# A nanobody against a bacterial toxin, side chain by side chain

The starting design was a nanobody modelled against a bacterial toxin, or possibly one domain of it, lying across a strand, a helix and their adjoining loops. Nothing was measured in a lab: both the structures and the effect of each substitution were computed.

Target sequence: MEFEFDDAKSAANKIKHGISFDEAQAIWEDSAYLEIPAKTIDEPRNMIIGLIGNKHWSAVITYRDDRIRLISVRRSRIEEIELYESI

Starting nanobody: QWQLVESGGGLVQAGGSLRLSCTASGFTISSYIMGWYRQTAGNEREWVALIFPVNIAMYADSVKGRFTISRDNAKNTVYLQMNSLKPEDTAVYYCTAGDRNSKRPGGKIYWGQGTPVTVSS

A model of the two together, with the target as the first chain:
Amino acid sequence: MEFEFDDAKSAANKIKHGISFDEAQAIWEDSAYLEIPAKTIDEPRNMIIGLIGNKHWSAVITYRDDRIRLISVRRSRIEEIELYESI
Amino acid sequence: QWQLVESGGGLVQAGGSLRLSCTASGFTISSYIMGWYRQTAGNEREWVALIFPVNIAMYADSVKGRFTISRDNAKNTVYLQMNSLKPEDTAVYYCTAGDRNSKRPGGKIYWGQGTPVTVSS
């Protein structure tokens, strides 16, 4: 699994949300991660909801061929946790 | 053998309503994320609605407030109630069944054959 991202956006995400896009790759180690559609104007995006430790994180991504492009990552909202736990 | 069979499509005037049905055979829908996608000519399939096993539904912004997804586990059937239809809703509508990460490599998503919907102005 290969990831890509904008370095400046990753650094800003770390300041704003407490996680860099390098650290956020650990979401994909959660074998129970949930992938749902997310809305975007210019290209299709998905949201990945998963655990790092005991905390739920939500990553907005797009696919570029065989690579996953990270766009933003934050702590999951309550409704996102509800979807994750519902399965 | 797993099958999803859609029905209920057709021609309708703008402002009208249609109800699509999707019946599964070969598996039970109760533990799957069921959904509807649509495809217009020359475009990729786009997500319309999903419904989770606990009956929590999600909708694309373009259909919120007009479309309602529901499921009836006893009939092994998923529905899409489409109200206030617009010409831009014209598409082939596909029923889907998937697991938590069915869009990733190695994930599984099952598709019906599609039912065409035409909304005339």

Numbering ran sequentially along each chain, with no antibody scheme. The binder's CDR2 loop bridged strand and helix, with F52 against target L34, L83 and I87, V54 against target S86, I56 against target E82 and L83, and M58 against target I36. Binder I33, in CDR1, also met target I87. In the framework, W47 and L50 covered target P37, and D61 formed a salt bridge with target K39. From CDR3, R100 hydrogen-bonded to the target backbone, while N101 and R104 lay against target Y33.

Each mutant was made from, and compared with, the best design up to that point, called the parent sequence. All substitutions were in the binder.

## CDR2 and CDR3 along the target strand

When it came to F to M at position 52, predicted binding got far worse. The CDR2 phenylalanine had joined target L34, L83 and I87 in a hydrophobic cluster, whereas the mutant could not be placed reliably on the toxin. A flexible methionine may have filled that space less well than a broad, rigid ring.

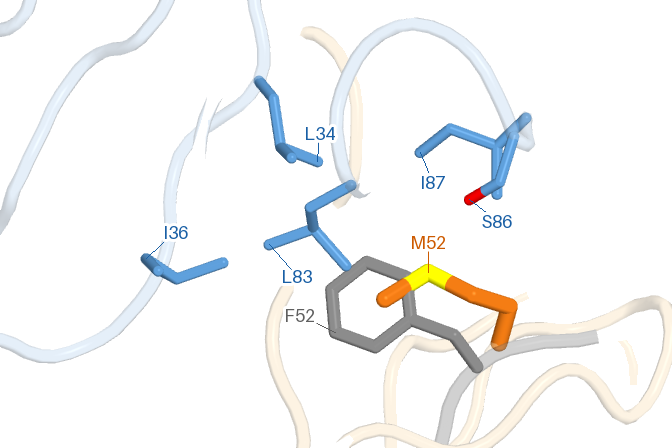
F to M at position 52, with the old side chain in gray, the new one in orange, and target L34, I36, L83, S86 and I87 in blue. Dashes in these pictures mark polar contacts in a single prediction; the text counts only contacts that most of the models share.

Set against the parent sequence, K to F at position 103 was computed to be far better. The CDR3 lysine had only grazed target E35, P37 and N46, but the ring settled onto E35 and P37, suggesting that this stretch of strand rewarded nonpolar packing. Binder R104 gained hydrogen bonds to the backbone of target S31 and Y33, and binder P105 reached target Y63. In exchange, binder R100 let go of target L34 and E35, and binder N101 left target Y33. This mutant became the parent sequence.

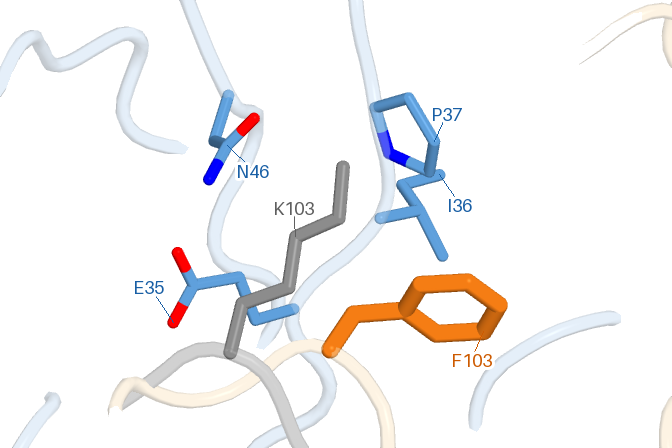
K to F at position 103, beside target E35, I36, P37 and N46.

With R to F at position 100 and R to N at position 104, affinity was expected to sink far below that of the parent sequence. Both CDR3 arginines had donated hydrogen bonds to the target backbone, the first at A32, Y84 and I87 and the second at S31 and Y33. No dependable complex emerged without them, and the loss could not be assigned to either substitution alone.

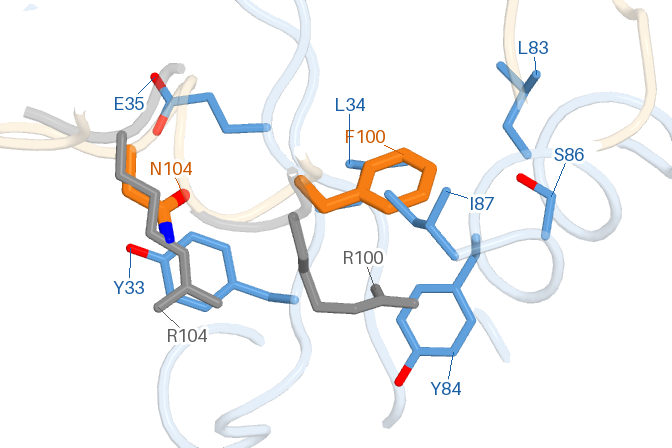
R to F at position 100 and R to N at position 104, laid onto the parent's pose near target Y33, L34, Y84 and I87.

For V to I at position 54 together with F to M at position 103, modelled binding got worse. The CDR2 isoleucine kept target S86 and added target E82, while methionine touched target E35 and P37 as the ring had. These contacts did not explain the decline.

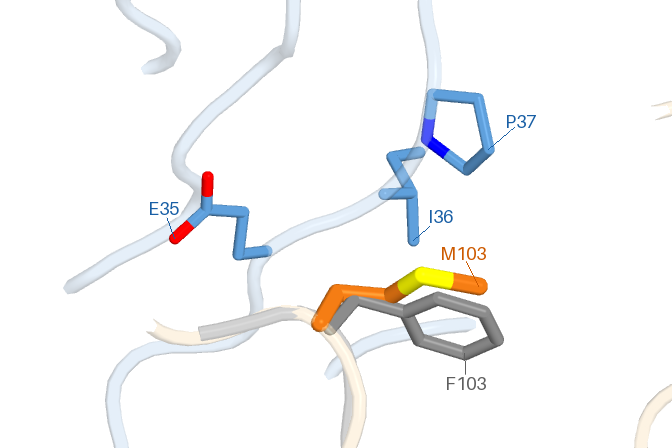
F to M at position 103, beside target E35, I36 and P37.

## CDR1 and the neighbouring loops

Compared with the parent sequence, T to S at position 28 was predicted to be about equivalent. Neither side chain at this CDR1 position held a lasting contact with the toxin, so losing a methyl group presumably mattered little. The parent sequence kept threonine.

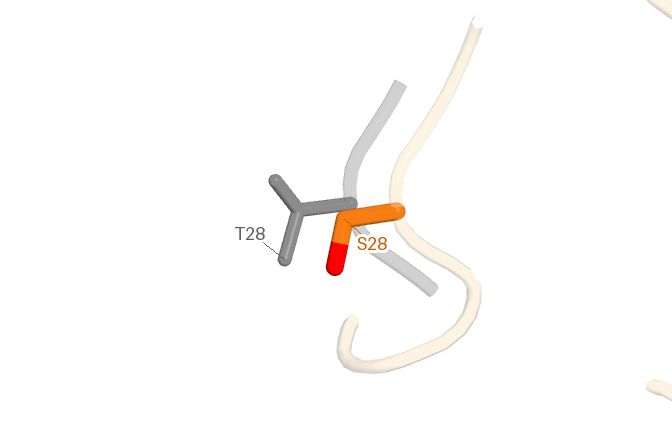
T to S at position 28, with no target residue close enough to be drawn.

The mutant with F to L at position 103 had a predicted affinity roughly level with that of the parent sequence. Leucine rested on target I36 instead of E35 and P37. Binder M58 picked up target P37, while binder I56 and D61 lost their packing against target E82 and K39, respectively. Another bulky hydrophobic residue could apparently serve here, but phenylalanine was retained.

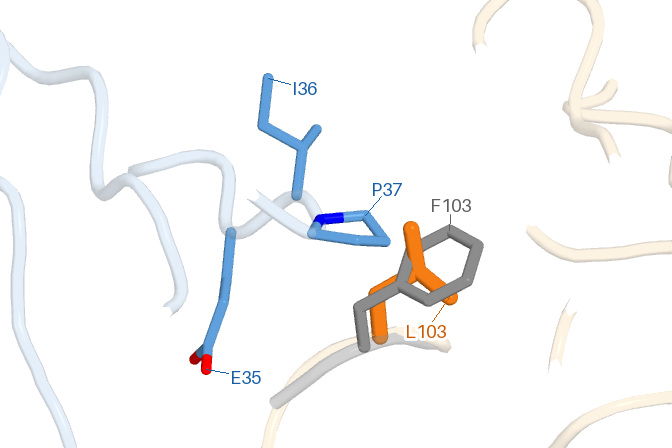
F to L at position 103, beside target E35, I36 and P37.

When F to V at position 52 was paired with R to I at position 100, predicted binding got far worse. In the parent sequence, the ring touched target L34, I36, L83 and I87, and the arginine bonded to the target backbone. The mutant had no trustworthy placement. Its shorter, branched side chains may have sacrificed both packing and hydrogen bonds, though their effects were not separated.

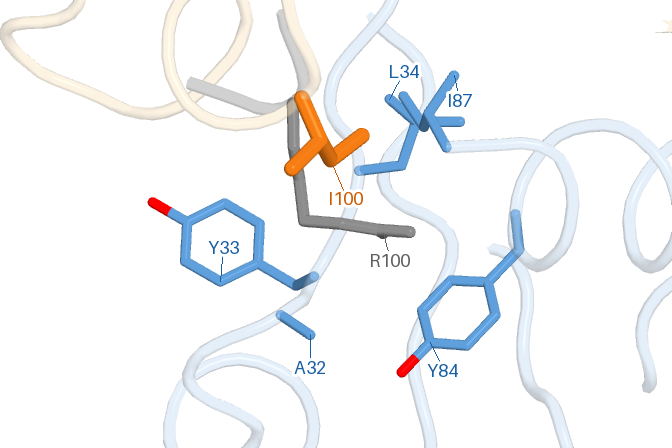
R to I at position 100, laid onto the parent's pose near target A32, Y33, L34, Y84 and I87.

Relative to the parent sequence, I to Y at position 33 with R to D at position 104 was computed to be far worse. Binder I33 had leaned on target I87, and binder R104 had held the target loop at S31 and Y33. The mutant's position on the toxin was uncertain. Crowding by tyrosine and the inability of aspartate to donate hydrogen bonds were both plausible causes.

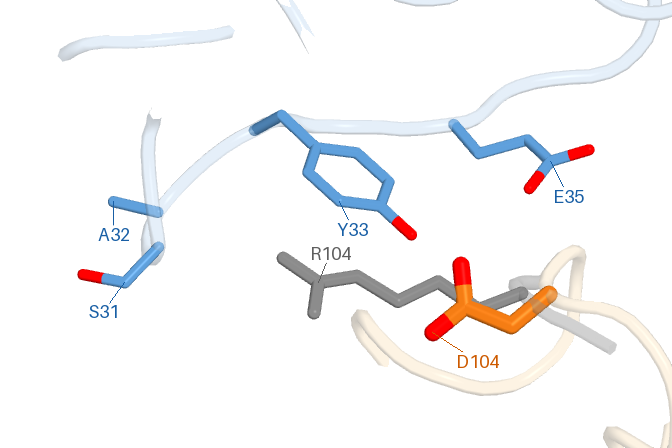
R to D at position 104, near target S31, A32, Y33 and E35.

## CDR3 at the target loop from S31 to Y33

With N to F at position 101, predicted affinity rose above that of the parent sequence. The asparagine had no persistent contact, and the new ring only brushed target S31, while binder F103 lost its packing against target E35. The contacts offered no clear reason for the gain. This mutant, carrying F101 and F103, became the parent sequence.

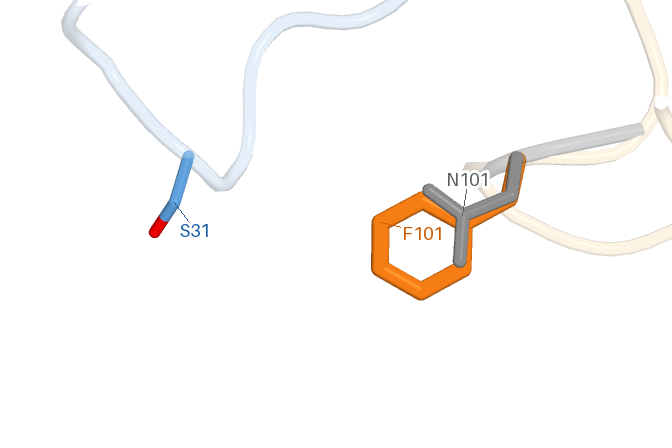
N to F at position 101, near target S31.

As for R to Y at position 104, modelled binding got far worse. Arginine had lain against target Y33 and bonded to the backbone of target S31 and Y33. Tyrosine instead rested on target E35, and binder F52 lost target L34. The new packing apparently could not replace the hold on the loop.

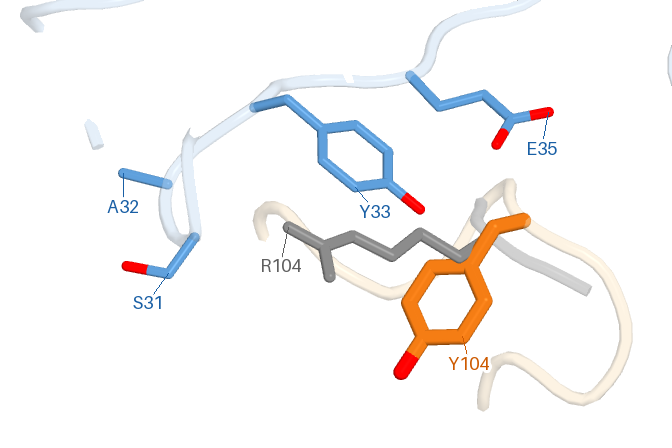
R to Y at position 104, near target S31, A32, Y33 and E35.

Against the parent sequence, R to I at position 104 was also predicted to be far worse. Isoleucine preserved the packing against target Y33 but made no hydrogen bonds to the loop's backbone. This suggested that much of the arginine's value lay in its polar guanidinium tip.

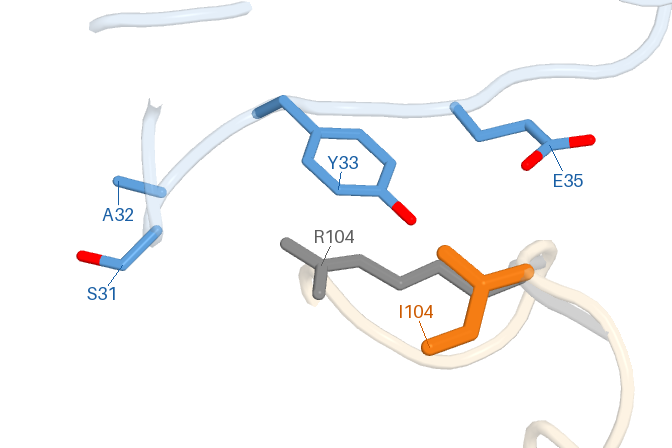
R to I at position 104, near target S31, A32, Y33 and E35.

## The target's C-terminal helix and the strand beside it

With V to I at position 54 and F to A at position 103, affinity was expected to fall far below that of the parent sequence. Isoleucine again touched target E82 as well as S86. Alanine met target E35 but gave up the ring's contact with P37, and binder D61 no longer rested against target K39. The drop exceeded that of the earlier pairing with methionine, hinting that bulk at position 103 mattered, although the parents differed and the isoleucine was never tested alone.

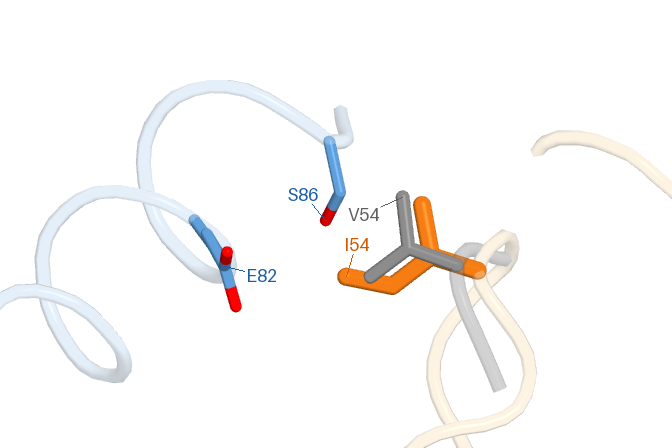
V to I at position 54, beside target E82 and S86.

When it came to P to I at position 53, predicted binding got far worse. The CDR2 proline had sat against target I87, whereas isoleucine only skimmed target S86 and I87, and binder F52 lost target L34. Proline restricts the backbone, so it may have held the loop in a shape that positioned the neighbouring ring.

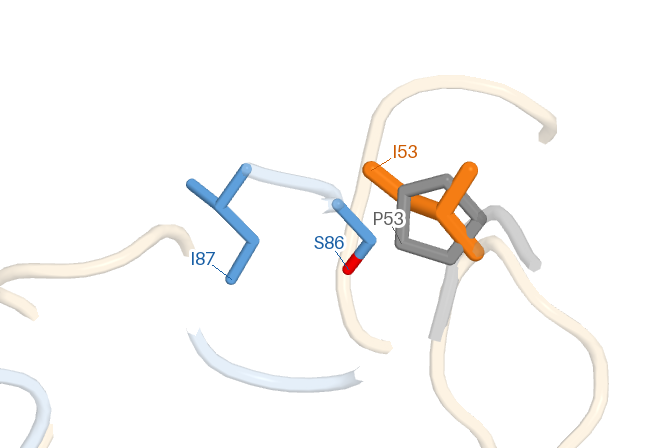
P to I at position 53, beside target S86 and I87.

Next to the parent sequence, I to R at position 56 was computed to be about equivalent. Isoleucine had covered target E82 and L83, while arginine lay along target E79 and L83 and formed a salt bridge with E82. The cost of stripping water from the charges may have offset their attraction. Isoleucine stayed in the parent sequence.

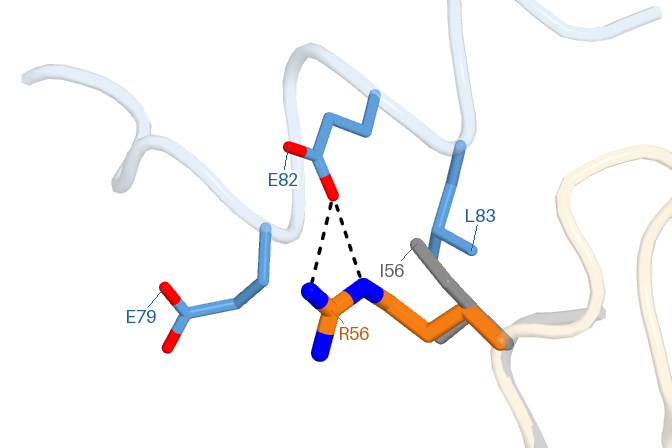
I to R at position 56, beside target E79, E82 and L83.

The mutant combining M to L at position 58 and G to A at position 98 rose above the parent sequence in predicted affinity. In CDR2, leucine met target L83 where methionine had met target I36, and binder F103 regained target E35. Neither residue at position 98 kept contact with the toxin, though alanine might have stiffened CDR3. Either substitution could have contributed, and both entered the parent sequence.

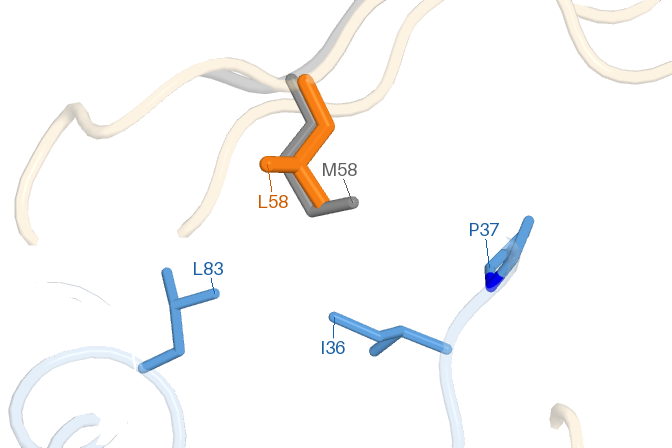
M to L at position 58, near target I36, P37 and L83.

For F to L at position 52, modelled binding got worse. Phenylalanine had spanned target L34 on the strand and L83 on the helix, but leucine reached only L83. Binder I56 also lost target E82, and binder L58 lost target L83. Hydrophobicity alone seemed insufficient without the ring's reach and shape.

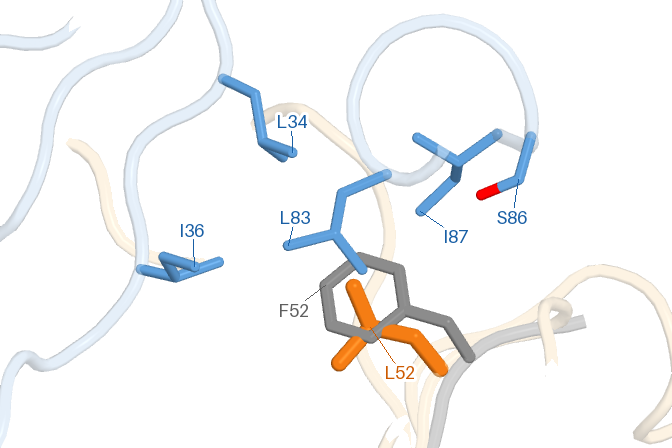
F to L at position 52, among target L34, I36, L83, S86 and I87.

Compared with the parent sequence, F to Y at position 52 with L to K at position 58 was predicted to be worse. Tyrosine kept target L83 but exchanged L34 for I36. Lysine traded packing against target L83 for a salt bridge with target E79, and binder I56 lost target E82. Both substitutions brought polar groups to a largely hydrophobic patch, which may have been costly, but neither was isolated.

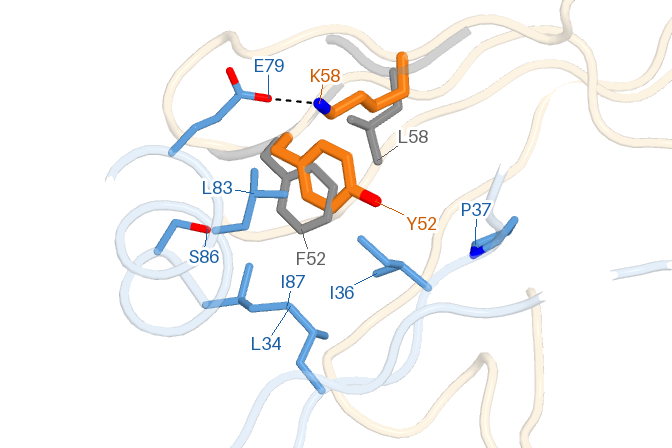
F to Y at position 52 and L to K at position 58, near target L34, I36, E79 and L83.

With R to L at position 100, affinity was expected to sink below that of the parent sequence. Leucine preserved the CDR3 arginine's packing against target A32 and I87 and added target L34, but lost the hydrogen bonds to the backbone of target A32 and Y84. The extra nonpolar contact apparently did not repay that loss.

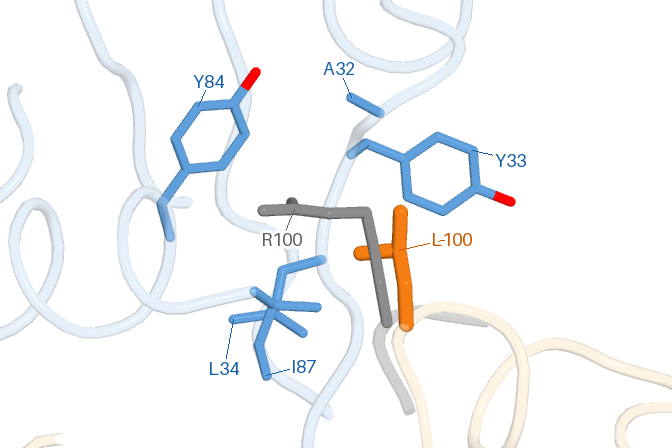
R to L at position 100, among target A32, Y33, L34, Y84 and I87.

## The interface as a whole

The best design of the series carried M to L at position 58, G to A at position 98, N to F at position 101 and K to F at position 103. It was predicted to bind far better than the start, with a confidently modelled interface.

Final nanobody: QWQLVESGGGLVQAGGSLRLSCTASGFTISSYIMGWYRQTAGNEREWVALIFPVNIALYADSVKGRFTISRDNAKNTVYLQMNSLKPEDTAVYYCTAADRFSFRPGGKIYWGQGTPVTVSS

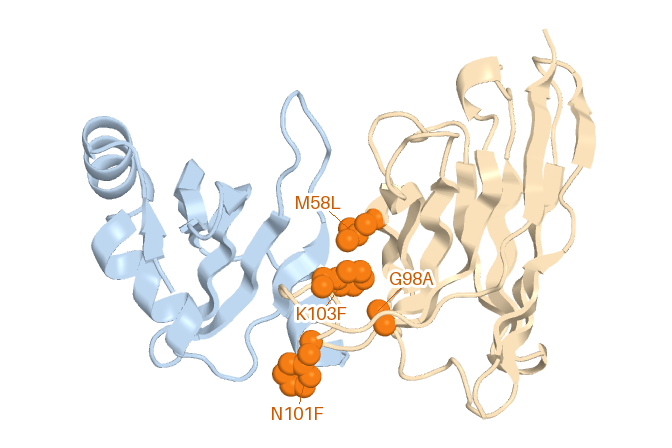
The whole final complex, with the target in pale blue, the binder in pale orange and the side chains that differ from the start as orange spheres.

The predictions favored a hydrophobic centre with hydrogen bonds to the target backbone beside it. In the binder, that meant phenylalanine at position 52 between target L34 and L83, proline at 53 against target I87, and a bulky nonpolar residue at 103 over the target strand, where leucine did about as well as phenylalanine. Arginine was preferred at both 100 and 104, apparently to reach the backbone of target A32 and Y84 and of target S31 and Y33. Binder F101 was favored for unclear reasons, and binder L58 and A98 were favored as a pair. Framework W47 and L50 covered target P37 but were never varied.

The predictions tolerated serine at binder position 28 and arginine at 56, although the added salt bridge brought no clear gain. They argued against giving up the ring at 52, the proline at 53 or the arginines at 100 and 104, even for a replacement that still touched the target.